Mutations in an antibody Fv directed at the UPF0201 protein Pcal_0593

A surface that mixes small hydrophobic side chains, charged groups and exposed backbone poses a problem of desolvation: a binder must cover the nonpolar parts while replacing the hydrogen bonds that the polar parts made with water. The site considered here, on the UPF0201 protein Pcal_0593 of Pyrobaculum calidifontis, spread such a mixture across strands, helices and loops. All structures and binding outcomes described were computational predictions, and none was measured experimentally.

Target sequence: MRVEAVVEVRLTEDKKKVLKALENVFTPVNIREEPSDVGVVLISTCDGHKCLEKLRGAIWRQGIQDAARSVISKGVVGEDTVIFSINKQAAYVGVVSFVTEPGESPLGPITFTVKTSNVRQFIDWLAPRTYRGKVYYEAPPPD

Starting Fv: VH: QVQLQESGPGLVKPSQTLSLTCSFSGFFFDDDDPSFGWIRQPSGKGLEWLAYIPDEEDEYYNPSLKSRLTISKDTSKNQVSLKITSVTAADTAVYFCARRAPTVLDYWGQGTLVTVSS VL: DIQMTQSTSSLSASVGDRVTITCRASQRDSKDLAWYQQKPGKAVKLLIYYLSNRFSGVPSRFSGSGSGTDYTLTISSLQQEDFATYFCQQYGDLPLTFGQGTKLEIK

In silico complex, binder last:
């Protein structure tokens, strides 16, 4: 499993705050910067699931597994890739709020791209279905 | 394998309603409510997004055409449908259905030509 | 609405050439940009999404990049099967909008 997290830092934004937003939901192994005409783009990649443990923890703590599953399942691209986005400002305060429509996040979201041979197992691990607000099965991460 | 196939009338007279159907099959990760959209291309022209339906309860339309468009999805029949009312020659195009609107469109049908002519 | 412009409607090249196709947005958008390949009578194929990510099965000779409102698709060494029409698309704002296309022809 390979994960990429991407977030813009607009000219009007504080890079340290945007980096904190990313670090609240992701454990970056490395971060590279690419210039843009509205600021910079922060790009972080990792191999394996551990970089997403903070995101998973936030989803489970908020009790939003069913909502997250619905959004993330619609983000499946091809047969081996999942892409989904969250609100950068919410992430700064440790809250996961999914971005589901174009234009919803004017300063840009945090976007995750996950490549895995087992998309179903990844989604079951990250955002399992609940019954009456409880998780009854915890899938292993796909690796 | 995800597969999409458009079906349409071929020829429609001006002022009539154009009805299109997209049949889909193959493996979808979440079979409950897959997301689809419609795109059209007039001959020798660019692509125009028409509508998308992320689930059976929500519909989104291109604002320039919204008053004439209706999108619906029937997952029990594996079908997505589009209707365009009051057609004119400007509606002559190849019509495509595709998966994953409103985001990236990862699988497309081959398209079906619709001609609006007197 | 965000207008996408591909100012070059047709481009001639030979097998082995490095080809660059450009696309411009009318206003700043996110990295929510895709490139598609269209051949007559065939389903449209996704090549690049999220500005620079190759879709599954797309050869490594295809790459995408962008700066500001200017976006490029690059084919590093053109192959016979790459002669087609290429469209950019933004999906960062509604309505979804496409460039007019650039037809890549054999020189």

Residues are numbered sequentially along each chain. The prefixes H: and L: mark the binder's heavy and light chains, and target residues have no prefix. Each trial mutated the incumbent, the best design up to that point.

Trial 1. L:D32Y replaced a CDR-L1 aspartate whose contacts were unknown, because the starting Fv could not be placed reliably on the target. The mutant was expected to be a stronger binder and became the incumbent. L:Tyr32 hydrogen-bonded to Thr111, suggesting that a long, neutral side chain suited this strand better than a short carboxylate.

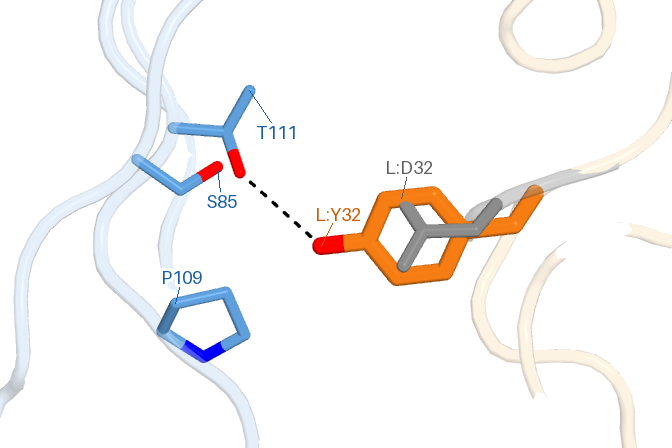
L:D32Y near Ser85, Pro109 and Thr111, with the old side chain in gray, the new one in orange and target residues in blue. In every panel, a dashed line is a polar contact in that particular model; some don't hold up in repeat predictions, and the text doesn't count them.

Trial 2. L:S30Y enlarged a serine that only grazed Glu8 and Arg10. Expected to be a slightly stronger binder, this design was carried forward. The ring packed against Glu8 and Val41, probably covering surface beyond the serine's reach, and a backbone hydrogen bond joined L:Gly92 to Gly103.

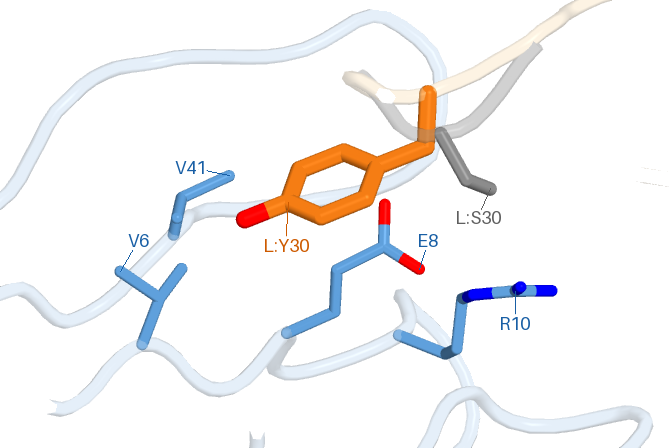
L:S30Y with Val6, Glu8, Arg10 and Val41.

Trial 3. H:F29L removed a CDR-H1 ring that rested on Val76, Glu79 and Val119. Predicted binding hardly changed, and the incumbent stayed. Leucine settled against Val119 and Arg120, so this patch apparently accepted either hydrophobic side chain.

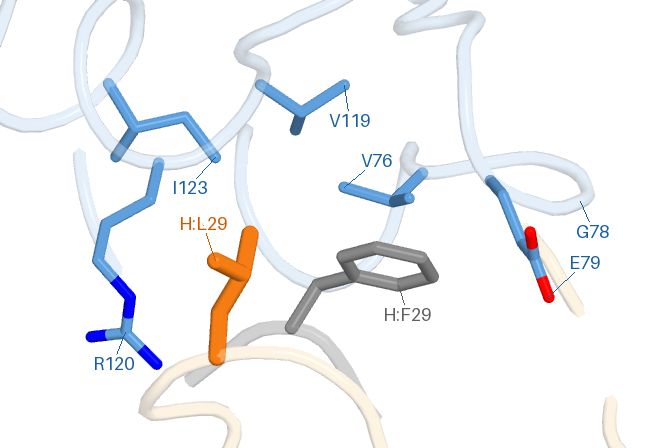
H:F29L with Val76, Glu79, Val119 and Arg120.

Trial 4. H:D33E and H:P54I altered two residues at the margin of Lys74, the proline also skirting Glu101. The pair was expected to give a comparable binder and was dropped. H:Glu33 made a backbone hydrogen bond to Lys74 and H:Ile54 packed against it, but H:Tyr52 and H:Arg100 lost their bonds to Glu101, perhaps cancelling the gain.

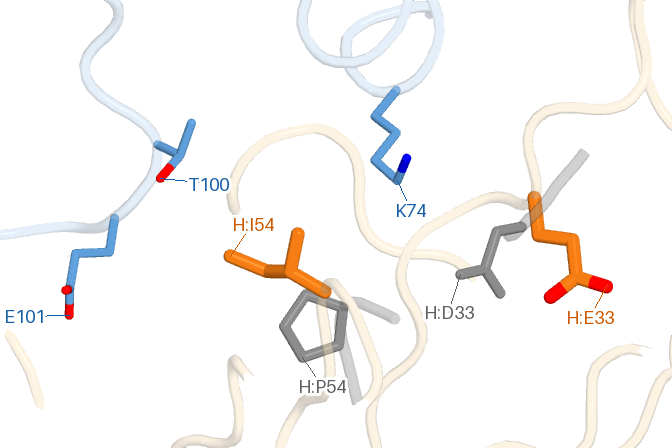
H:P54I and H:D33E with Lys74, Thr100 and Glu101.

Trial 5. H:F29L, at the contact with Val76, Glu79 and Val119, was combined with H:D31P, at an aspartate without a consistent partner. An equivalent binder was expected, and neither mutation was kept. Leucine lay against Arg120, while proline only brushed Arg129. A new salt bridge between H:Asp33 and Lys74 brought no evident net benefit.

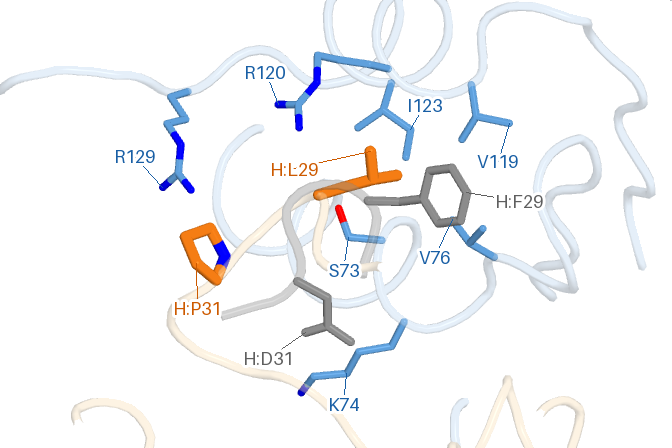
H:F29L and H:D31P with Val76, Val119, Arg120 and Arg129.

Trial 6. L:R28K exchanged an arginine that formed a salt bridge with Glu8 and leaned on Val38. The variant was expected to be a weaker binder and was rejected. Lysine kept the bridge and packed along Ser36, Asp37 and Val38, yet H:Arg99, H:Asp106 and H:Tyr107 lost contacts with Val76 or Gly78. The local contacts did not explain the decline, which may have reflected a shift of the whole Fv.

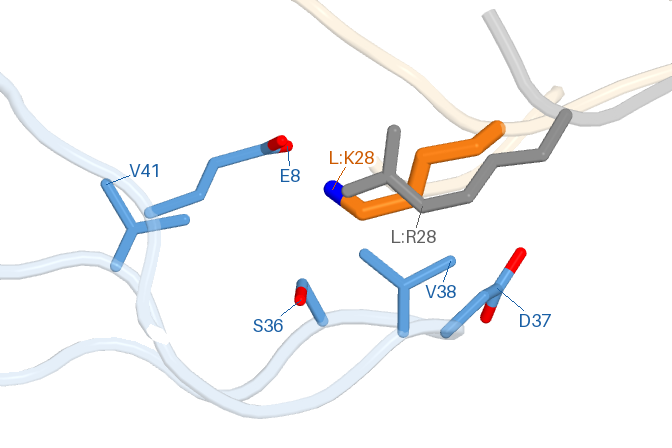
L:R28K with Glu8, Ser36, Asp37 and Val38.

Trial 7. H:P34L, H:R100A and L:Y30S changed, respectively, a proline without lasting target contact, an arginine paired with Glu101 and the tyrosine on Glu8 and Val41. The result was expected to be a far weaker binder and was discarded. It had no reliable bound arrangement. Since L:Ser30 had been only slightly inferior earlier, the lost salt bridge or an altered CDR-H1 shape probably contributed.

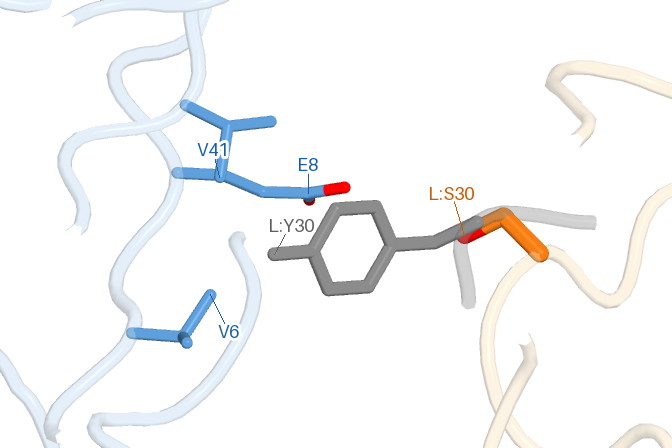
L:Y30S with Val6, Glu8 and Val41.

Trial 8. H:D33E, H:P102A and L:D93S replaced residues making only glancing contacts: H:Asp33 with Lys74, H:Pro102 with Lys74, Val77 and Ile83, and L:Asp93 with the target's Pro102 and Gly103. A far stronger binder was expected, and all three entered the incumbent. H:Ala102, in CDR-H3, formed a backbone-to-backbone hydrogen bond with Lys74 and fitted against Gly75 and Ile83, while the other two remained peripheral. H:Asp55 also gained a salt bridge to Lys74. Supplying the amide hydrogen that proline lacks was a plausible cause, although this mutation was never tested alone.

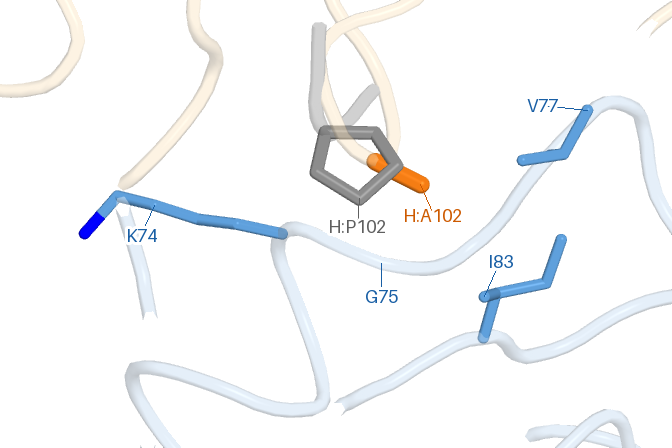
H:P102A with Lys74, Gly75, Val77 and Ile83.

Trial 9. H:A102T and L:S93W enlarged the alanine bonded to Lys74 and the serine bordering the target's Pro102. The design was expected to be neither a stronger nor a weaker binder, so the incumbent stood. Threonine preserved the alanine's contacts, as suited an interaction made through the backbone. Tryptophan reached Gly103, a gain possibly offset by lost contacts with Arg69 and Glu101.

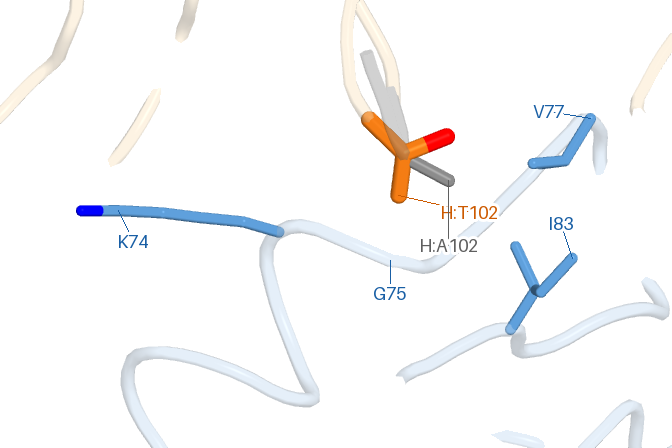
H:A102T with Lys74, Gly75, Val77 and Ile83.

Trial 10. L:K31R and L:G92N changed a lysine lightly touching Val6 and Ile43 and a glycine at the edge of the target's Pro102 and Gly103. Both were retained, as the design was expected to be a far stronger binder. L:Arg31 packed against Val6 and L:Tyr32 against Pro102, whereas L:Asn92 stayed marginal and heavy-chain contacts with Glu101 were lost. Closer CDR-L1 packing may have helped, but the contacts did not account for so large a gain.

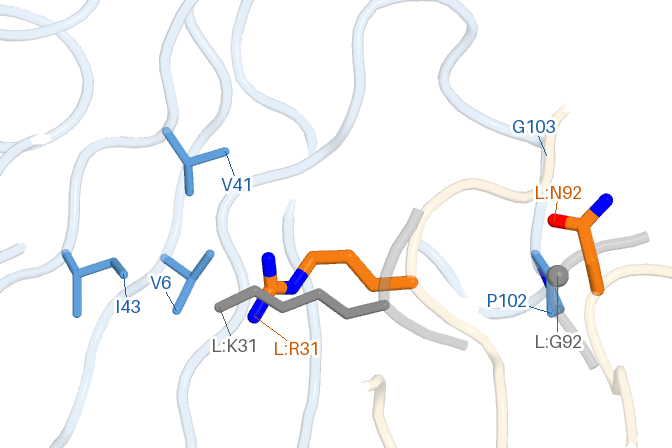
L:K31R and L:G92N with the target's Val6, Ile43, Pro102 and Gly103.

Trial 11. L:L33V and L:L96T shortened two leucines that made no persistent contact with the target. This variant, expected to be a slightly stronger binder, became the incumbent. Neither new residue engaged the target, so any benefit was presumably indirect, perhaps through loop positioning.

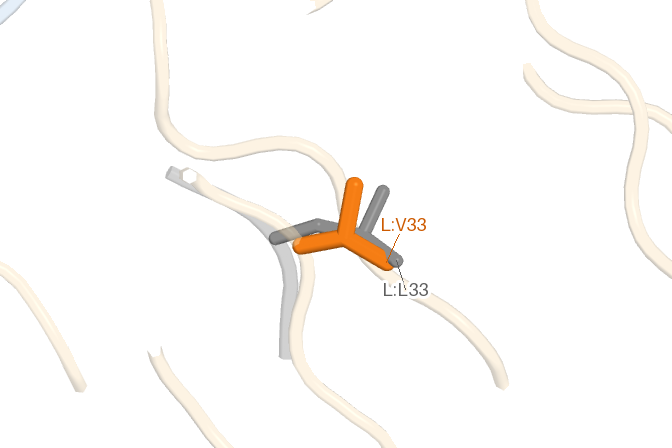
L:L33V, with no target residue near enough to be drawn.

Trial 12. H:D31Y, H:A102Y and H:Y107Q replaced an aspartate by then salt-bridged to Arg69 and Arg129, the alanine at Lys74 and Gly75, and a tyrosine lying on Gly78. The combination was expected to be a weaker binder and was set aside. H:Tyr31 packed among Val76, Val119, Arg120 and Ile123, H:Tyr102 kept the backbone bond, and H:Gln107 found no stable partner. The new packing apparently failed to repay the lost salt bridges and Gly78 contact, though the three effects could not be separated.

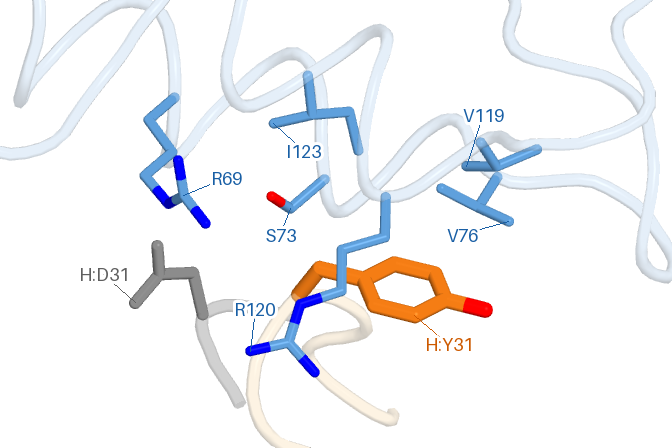
H:D31Y with Arg69, Val76, Val119, Arg120 and Ile123, the old binder superimposed on the new pose.

Trial 13. H:F29L recurred when the phenylalanine lay against Val76, Val119 and Arg120. A binder of similar strength was expected, and phenylalanine stayed. Leucine still met Val76 and Arg120, again implying that the ring was dispensable, while H:Asp30 took over the Arg69 salt bridge from H:Asp31.

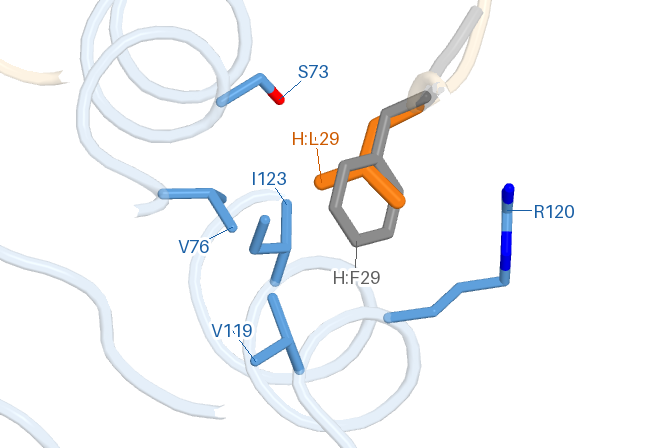
H:F29L with Ser73, Val76, Val119 and Arg120.

Trial 14. H:V104F put a ring at a CDR-H3 position lacking regular target contact. Expected binding was essentially unchanged, and the mutation was not adopted. The ring reached Val77, but H:Ala102 left Gly75 and L:Arg28 lost its bridge to Glu8, which suggested an even trade.

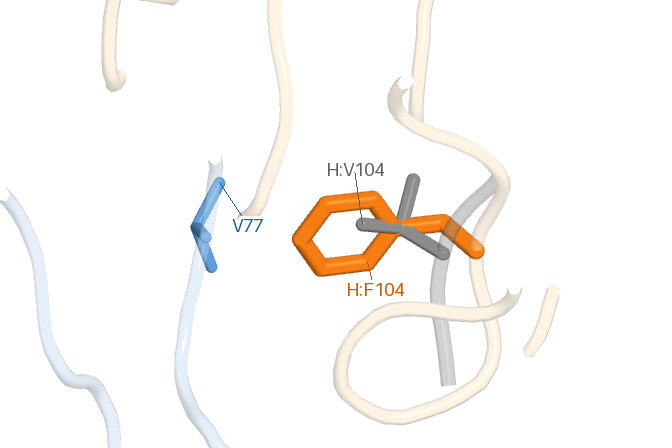
H:V104F with Val77.

The best design overall was the incumbent from trial 11, expected to be a far stronger binder than the starting Fv and modelled with a confident interface. It carried H:D33E, H:P102A, L:S30Y, L:K31R, L:D32Y, L:L33V, L:G92N, L:D93S and L:L96T.

Final Fv: VH: QVQLQESGPGLVKPSQTLSLTCSFSGFFFDDDEPSFGWIRQPSGKGLEWLAYIPDEEDEYYNPSLKSRLTISKDTSKNQVSLKITSVTAADTAVYFCARRAATVLDYWGQGTLVTVSS VL: DIQMTQSTSSLSASVGDRVTITCRASQRDYRYVAWYQQKPGKAVKLLIYYLSNRFSGVPSRFSGSGSGTDYTLTISSLQQEDFATYFCQQYNSLPTTFGQGTKLEIK

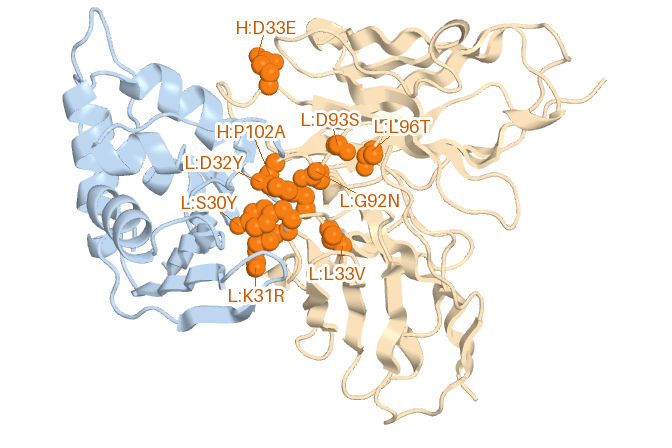
The final complex, with the target in pale blue, the binder in pale orange and the side chains that differ from the start as orange spheres.

Over the target's strands and adjoining loops, the predictions favored large side chains that combine packing surface with polar ends. L:Tyr30 and L:Tyr32 each helped when introduced alone, and finally lay on Glu8 and Pro109 and on Pro102, respectively. Beside them, L:Arg31 covered Val6, L:Tyr50 met Val6, Ile83 and Thr111, and L:Arg28 paired with Glu8 and Asp37.

Along the stretch from Ser73 to Gly78, the favored design bonded to the target's backbone through H:Asp32, H:Arg99, H:Ala102 and H:Asp106, and covered Val77 and Gly78 with the rings of L:Tyr49, L:Phe55 and H:Tyr107. Position H:102 appeared to need a free backbone amide, with alanine or threonine serving. H:29 accepted phenylalanine or leucine, and an acid at H:31 complemented Arg69 and Arg129. The predictions argued against aspartate at L:32 and lysine at L:28 and, less directly because the mutations came in groups, against proline at H:102, the combined loss of H:Pro34 and H:Arg100, and giving up the H:Asp31 salt bridges together with the H:Tyr107 ring. Extra bulk that gained one contact while others were lost offered no predicted advantage.